# Reading a nanobody interface on a DUF952 protein

The target is a DUF952 domain-containing protein from Beutenbergiaceae.

Target sequence: MRGTVWHLALADDWALAQRLGAYAMSTRGARLADVGFVHASSADQVDGVANAFYADLASEGAVALEIDADVLAGEGIACVLEPGDPRDQTSQRFPHVYGEVPVEAVRRALPWRGTLTATLGG

Starting nanobody: QVQLVESGGGSVQAGGSLRLSCAASGSTLSKYSVGWFRQAPGKEREGVAALDYRAGTTYYADSVKGRFTVSLDNAKNTVYLQMNSLKPEDTALYYCAAGRIVGNALSRPPAYVYWGQGTQVTVSA

Modelled complex:
């Protein structure tokens, strides 16, 4: 994939990534090393992911990461659309980032405000 | 930006050996996990062997364990696949691939960003 993909991160995980230089979580509470990729979203998928998995953290502990997939490609990190449920090849496809996300690939880290539109200020 | 060129393929009788090479340019291979993949006619591409860039951990498909060895020569910026005790079932087009993959990705060809064009291995009965 090219262009922009999004990731909802726990604030503490993003703070750690800024200290270390790279973000290494797949989904909430799941490490990249265990899952194999960082689970990401297109812009139109972010709200659904937030509602399904982050509803309890919308105002206190989540950050929307705006990730530049072209920067990922330049670092040798694949971002691939794949089924969200590996057991169901017809399930909705999501961007999977096969590697740590360098902080330089994150254009903006925005406190999550319940929807992507609200988070972007619009 | 990384170019990968495989060599060392060819024809060999069953029980023989071949060493495949994957020479890289444009960047240092030690920055990347490197995988060897193969595809036989009419079959899906499968992971054969991989070398994790972080700890140097090697991974092998069950079908090749004990017969194949992956290694990296940093000075030559080249990854090798030593293939011993070759069987007709090893006949395939072999690809070298590289990426910043974390963990074991033998079953995940899409996780690799850079790919060679492949080198043919043919094992006669």
């Amino acid at each position: 994939m090219r262009g922009t993909v999004w990731h909802l991160a726990l604030a503490d995980d993003w703070a750690l990534a800024q200290r270390l230089g790279a973000y290494a979580m797949s989904t909430r509470g799941a490490r990249l090393a265990d899952v194999g990729f960082v689970h990401a979203s297109s812009a139109d998928q972010v709200d659904g992911v937030a509602n399904a998995f982050y509803a309890d953290l919308a105002s206190e502990g989540a950050v929307a990461l705006e990730i530049d997939a072209d920067v990922l490609a330049g670092e040798g990190i694949a971002c691939v659309l794949e089924p969200g449920d590996p057991r169901d090849q017809t399930s909705q496809r999501f961007p999977h980032v096969y590697g740590e996300v360098p902080v330089e690939a994150v254009r903006r880290a925005l406190p999550w405000r319940g929807t992507l539109t609200a988070t972007l200020g619009g | 930006q990384v170019q990968l060129v495989e060599s060392g393929g060819g024809s060999v009788q069953a029980g023989g050996s071949l060493r495949l090479s994957c020479a890289a340019s444009g960047s240092t291979l030690s920055k990347y996990s490197v995988g060897w993949f193969r595809q036989a006619p009419g079959k899906e591409r499968e992971g054969v062997a991989a070398l994790d860039y972080r700890a140097g951990t090697t991974y092998y498909a069950d079908s090749v364990k004990g017969r194949f060895t992956v290694s990296l020569d940093n000075a030559k910026n080249t990854v090798y696949l030593q293939m011993n005790s070759l069987k007709p079932e090893d006949t395939a087009l072999y690809y070298c691939a590289a990426g910043r993959i974390v963990g074991n990705a033998l079953s995940r060809p899409p996780a690799y960003v850079y790919w060679g064009q492949g080198t043919q291995v043919t094992v006669s009965a």

The site combines the target's helical L32 and A33, a loop at G76 to A78, strand residue V80 and loop residue Y98. The nanobody meets it with CDR3, where all mutations lie unless noted. Every structure and binding outcome here is computed, not measured. Each mutant is compared with the baseline, the best design so far.

## CDR3 across the starting site

Q: Suppose we swap in R108I, V113Y and Y114L. Binder R108 rests on target Y98, V113 on G76 to A78, and Y114 on G76. Would that be an upgrade?

A: No, a large predicted downgrade. No reliable bound structure emerges, so contacts cannot assign blame.

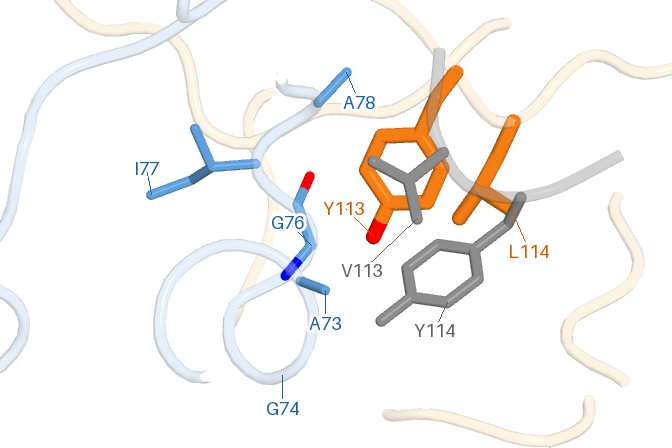
V113Y and Y114L near target G76, I77 and A78, with old side chains gray, new ones orange and target residues blue. Only one of the repeated predictions is pictured each time, with dashes for its possible hydrogen bonds; the text counts only contacts that most of the models share.

Q: Binder R108 and A111 both touch target Y98. Is it true, as a colleague thinks, that R108L with A111E weakens predicted binding?

A: Yes, greatly. The model finds no dependable placement, and the two mutations' effects cannot be separated.

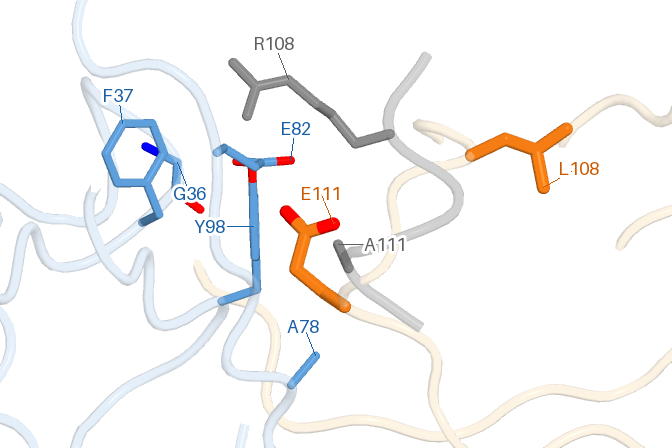
A111E and R108L near target A78, E82 and Y98.

Q: Binder V102 lies against target L32 and A33. What happens to affinity with V102P?

A: Predicted affinity falls, and the docking becomes uncertain. Proline may restrict the backbone unfavorably here.

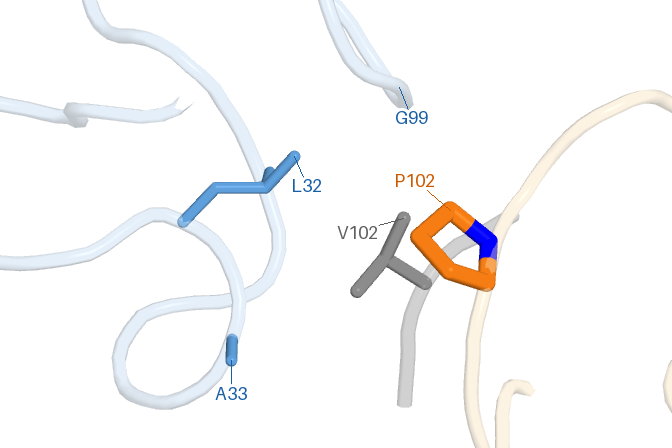
V102P beside target L32 and A33.

Q: Suppose we try R108K and V113I, where the old residues meet target Y98 and G76 to A78, respectively. Is that an upgrade?

A: No, the prediction is more of a wash, and the baseline stays. K108 forms a salt bridge with target E82, while I113 touches target A73, G76 and A78. Preserving charge and hydrophobicity probably makes these swaps tolerable.

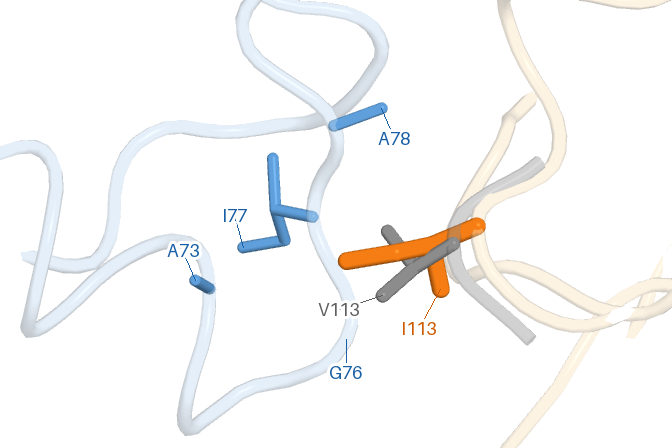
V113I beside target A73, G76 and A78.

Q: A mutant combines V102F, A105K and A111L. V102 touches target L32 and A33, A105 has no stable partner, and A111 touches target Y98. Is a colleague right to expect poorer binding?

A: Yes, predicted binding is far poorer, with no trustworthy structure. Three larger side chains may crowd the interface.

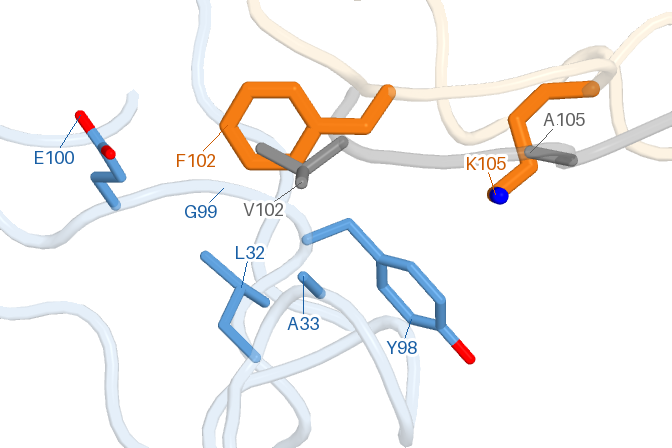
V102F and A105K near target L32, A33 and Y98.

Q: What happens to affinity when R108I alone replaces the arginine lying against target Y98?

A: Computed affinity falls, and the placement is unresolved. Since a lysine-bearing mutant holds level, this position may prefer a long, positive side chain near target E82.

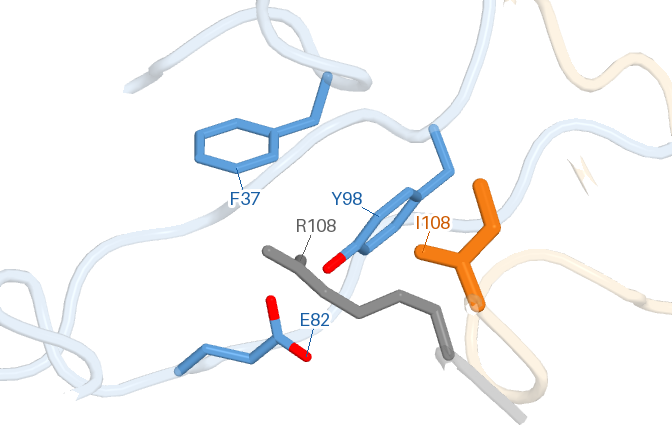
R108I near target F37, E82 and Y98.

## CDR3 and its neighboring loops

Q: Binder N104 has no consistent target contact. Suppose we introduce N104P. Would binding be upgraded?

A: Yes, the predicted upgrade is large, and this becomes the baseline. P104 settles against target D34, V35 and G36, and binder A105 reaches G36 and Y98. Binder V102 loses its packing against target A33, as does R108 against Y98. Proline plausibly holds the loop in a turn that fits this surface.

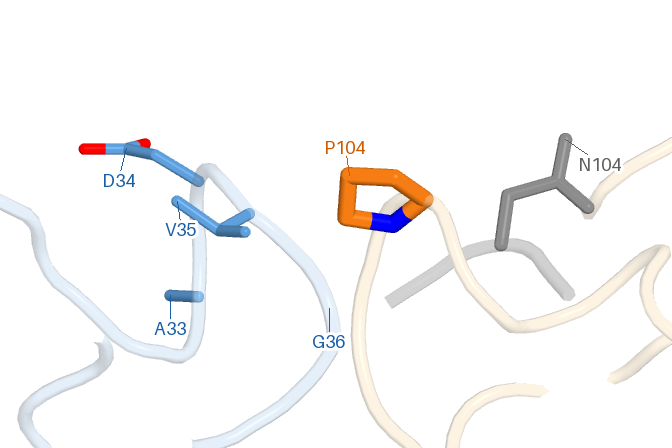
N104P beside target D34, V35 and G36.

Q: Binder D52, in CDR2, makes no lasting contact, while V113 covers target G76 to A78. Is it true that D52N with V113A binds more poorly?

A: No, it is predicted to bind more strongly, and both mutations carry forward. A113 touches only target G76, whose backbone gains a hydrogen bond from binder Y114, while binder A105 leaves target G36. The smaller alanine might let Y114 settle closer, but D52N could also contribute.

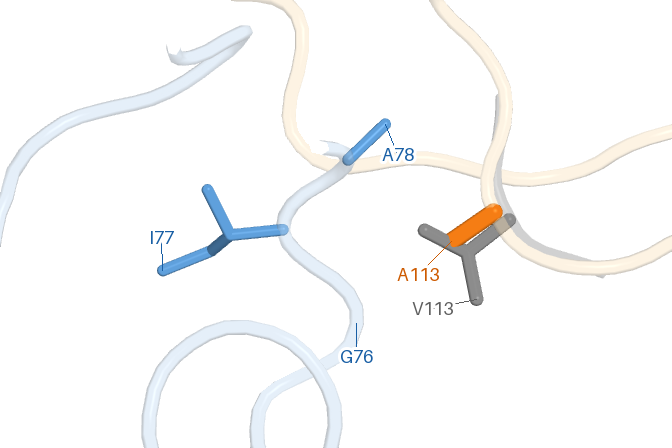
V113A beside target G76, I77 and A78.

Q: Binder I101 grazes target Y98, P110 grazes A78, V80, E82 and Y98, and Y114 hydrogen-bonds to G76. What happens to affinity with I101L, P110R and Y114H?

A: Modelled affinity falls sharply. L101 still grazes target Y98, R110 meets V80, and H114 touches G76 without the hydrogen bond. Binder R100 gains a hydrogen bond to target E75, but P104 loses all three partners, suggesting a shifted loop.

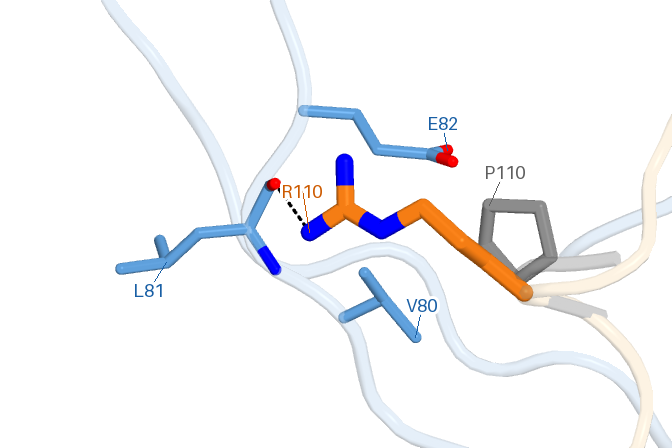
P110R near target V80, L81 and E82.

Q: Suppose P110V replaces that proline, which only brushes target A78, V80, E82 and Y98. Is that an upgrade?

A: No, predicted binding is about the same, so the baseline stands. V110 sits against target Y98, apparently adding too little to matter alone.

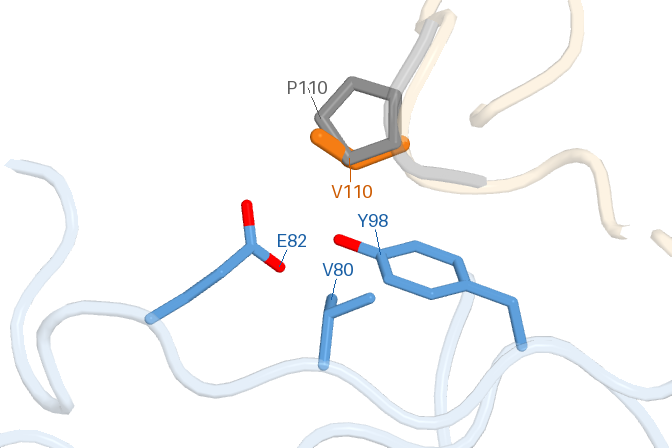
P110V near target V80, E82 and Y98.

Q: Now P110V comes with I101V and, in the binder's CDR1, S33A. P110 and I101 only skim the target, and S33 has no regular contact. Is a colleague right to expect weaker binding?

A: No, predicted binding is stronger, and all three join the baseline. V110 contacts target V80 and Y98, while binder V101 and A33 gain no contacts. Binder R100 adds a salt bridge to target E75 and hydrogen bonds to the E75 and G76 backbones, though binder R54 loses a salt bridge to target E100. As P110V alone is neutral, the gain probably needs at least one companion, perhaps to adjust the loop.

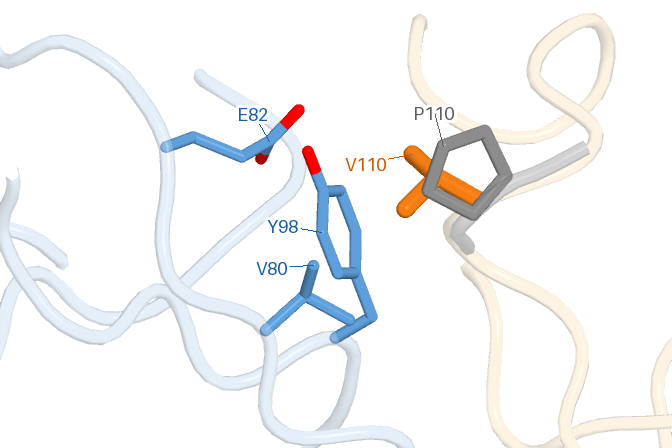
P110V with target V80, E82 and Y98.

## Around target G36 and Y98

Q: In this baseline, binder A105 nestles against target G36 and Y98. What happens to affinity with A105P?

A: Predicted affinity drops steeply. P105 holds no stable contact and P104 loses its patch, although binder R108 and A113 gain contacts. A second consecutive proline probably distorts the turn.

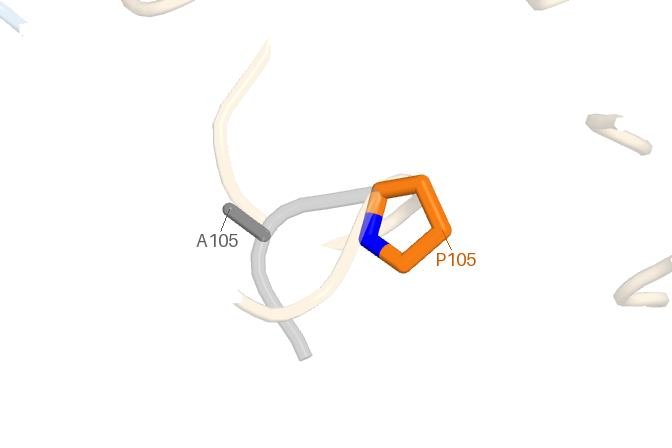
A105P, with the old binder overlaid on the new pose and no target residue near enough to draw.

Q: Binder P104 lies on target D34 to G36, and Y112 just brushes target A78. Suppose we swap in P104V and Y112L. Is that an upgrade?

A: No, a large computed downgrade. L112 still brushes A78, but V104 disengages, and binder R100 and A105 lose contacts despite gains elsewhere. Losing proline's rigidity is a likely cause, though Y112L cannot be excluded.

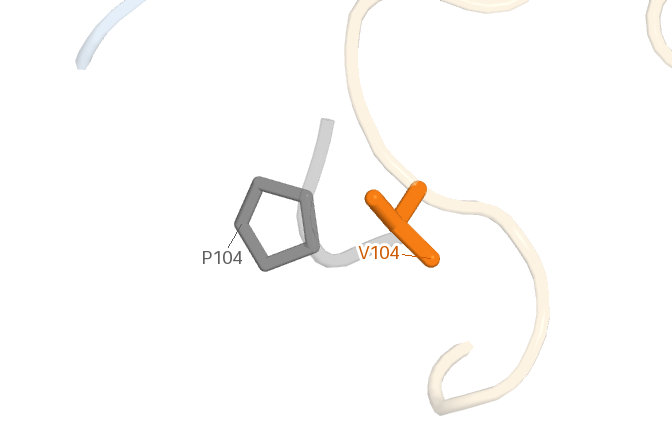
P104V, with the old binder superimposed on the new pose and no target residue within drawing range.

Q: Is it true that A105Y, replacing the alanine against target G36 and Y98, gives poorer binding?

A: Yes, far poorer in the prediction. Y105 touches target G36, F37 and Y98, but binder P104 loses target D34, and R108 loses its salt bridge to E82 and hydrogen bond to Y98. The ring seems to displace more valuable interactions.

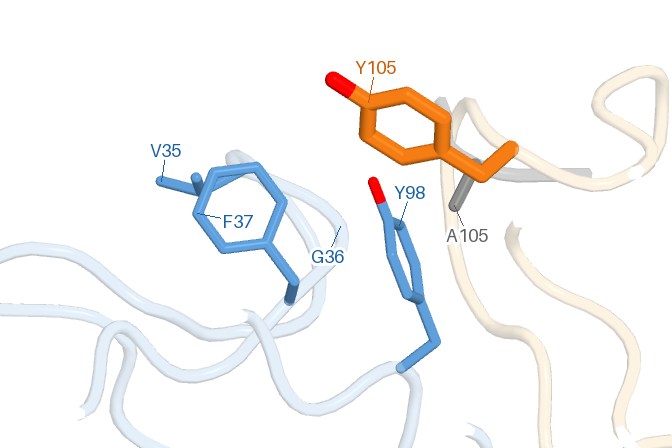
A105Y among target G36, F37 and Y98.

Q: Binder A111 rests on target Y98. What happens to affinity with A111V?

A: Expected affinity falls a long way. V111 still touches target Y98, but binder V110 no longer does, while P104 loses target D34 and A105 loses G36. Two extra methyl groups may lever the loop away.

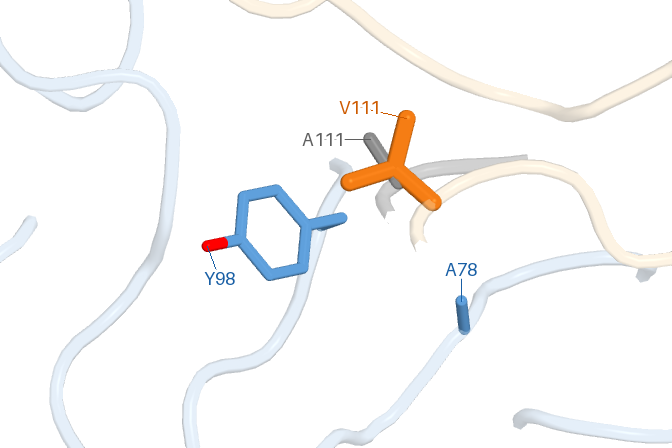
A111V beside target A78 and Y98.

## The whole interface

The best design carries S33A, D52N, I101V, N104P, P110V and V113A. It is predicted to bind far better than the start, with a confidently modelled interface.

Final nanobody: QVQLVESGGGSVQAGGSLRLSCAASGSTLSKYAVGWFRQAPGKEREGVAALNYRAGTTYYADSVKGRFTVSLDNAKNTVYLQMNSLKPEDTALYYCAAGRVVGPALSRPVAYAYWGQGTQVTVSA

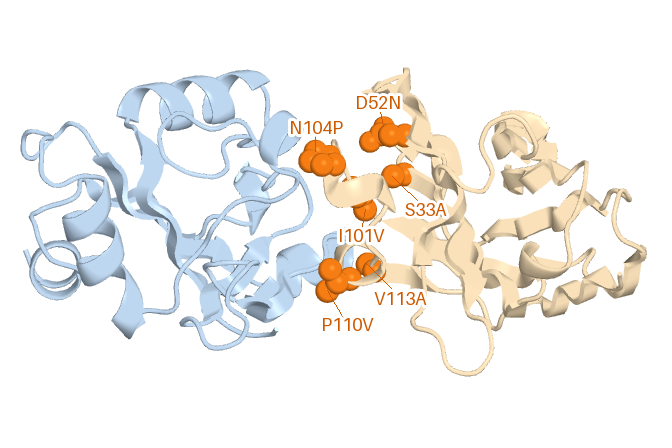
The final complex, with the target pale blue, the binder pale orange and mutated side chains as orange spheres.

The predictions favor a CDR3 with proline at 104 against target D34 to G36, the clearest single gain. Around target Y98 they favor small alanines at 105 and 111, and a positive side chain at 108 that reaches target E82. Position 110 accepts valine or proline.

Binder R100 and Y114 supply polar bonds at target E75 and G76, with alanine fitting at 113, while V102 gives a hydrophobic contact to target L32. The predictions argue against bulk at 105 or 111, proline at 102 or 105, a hydrophobic replacement at 108, and changes that pull P104 off its patch.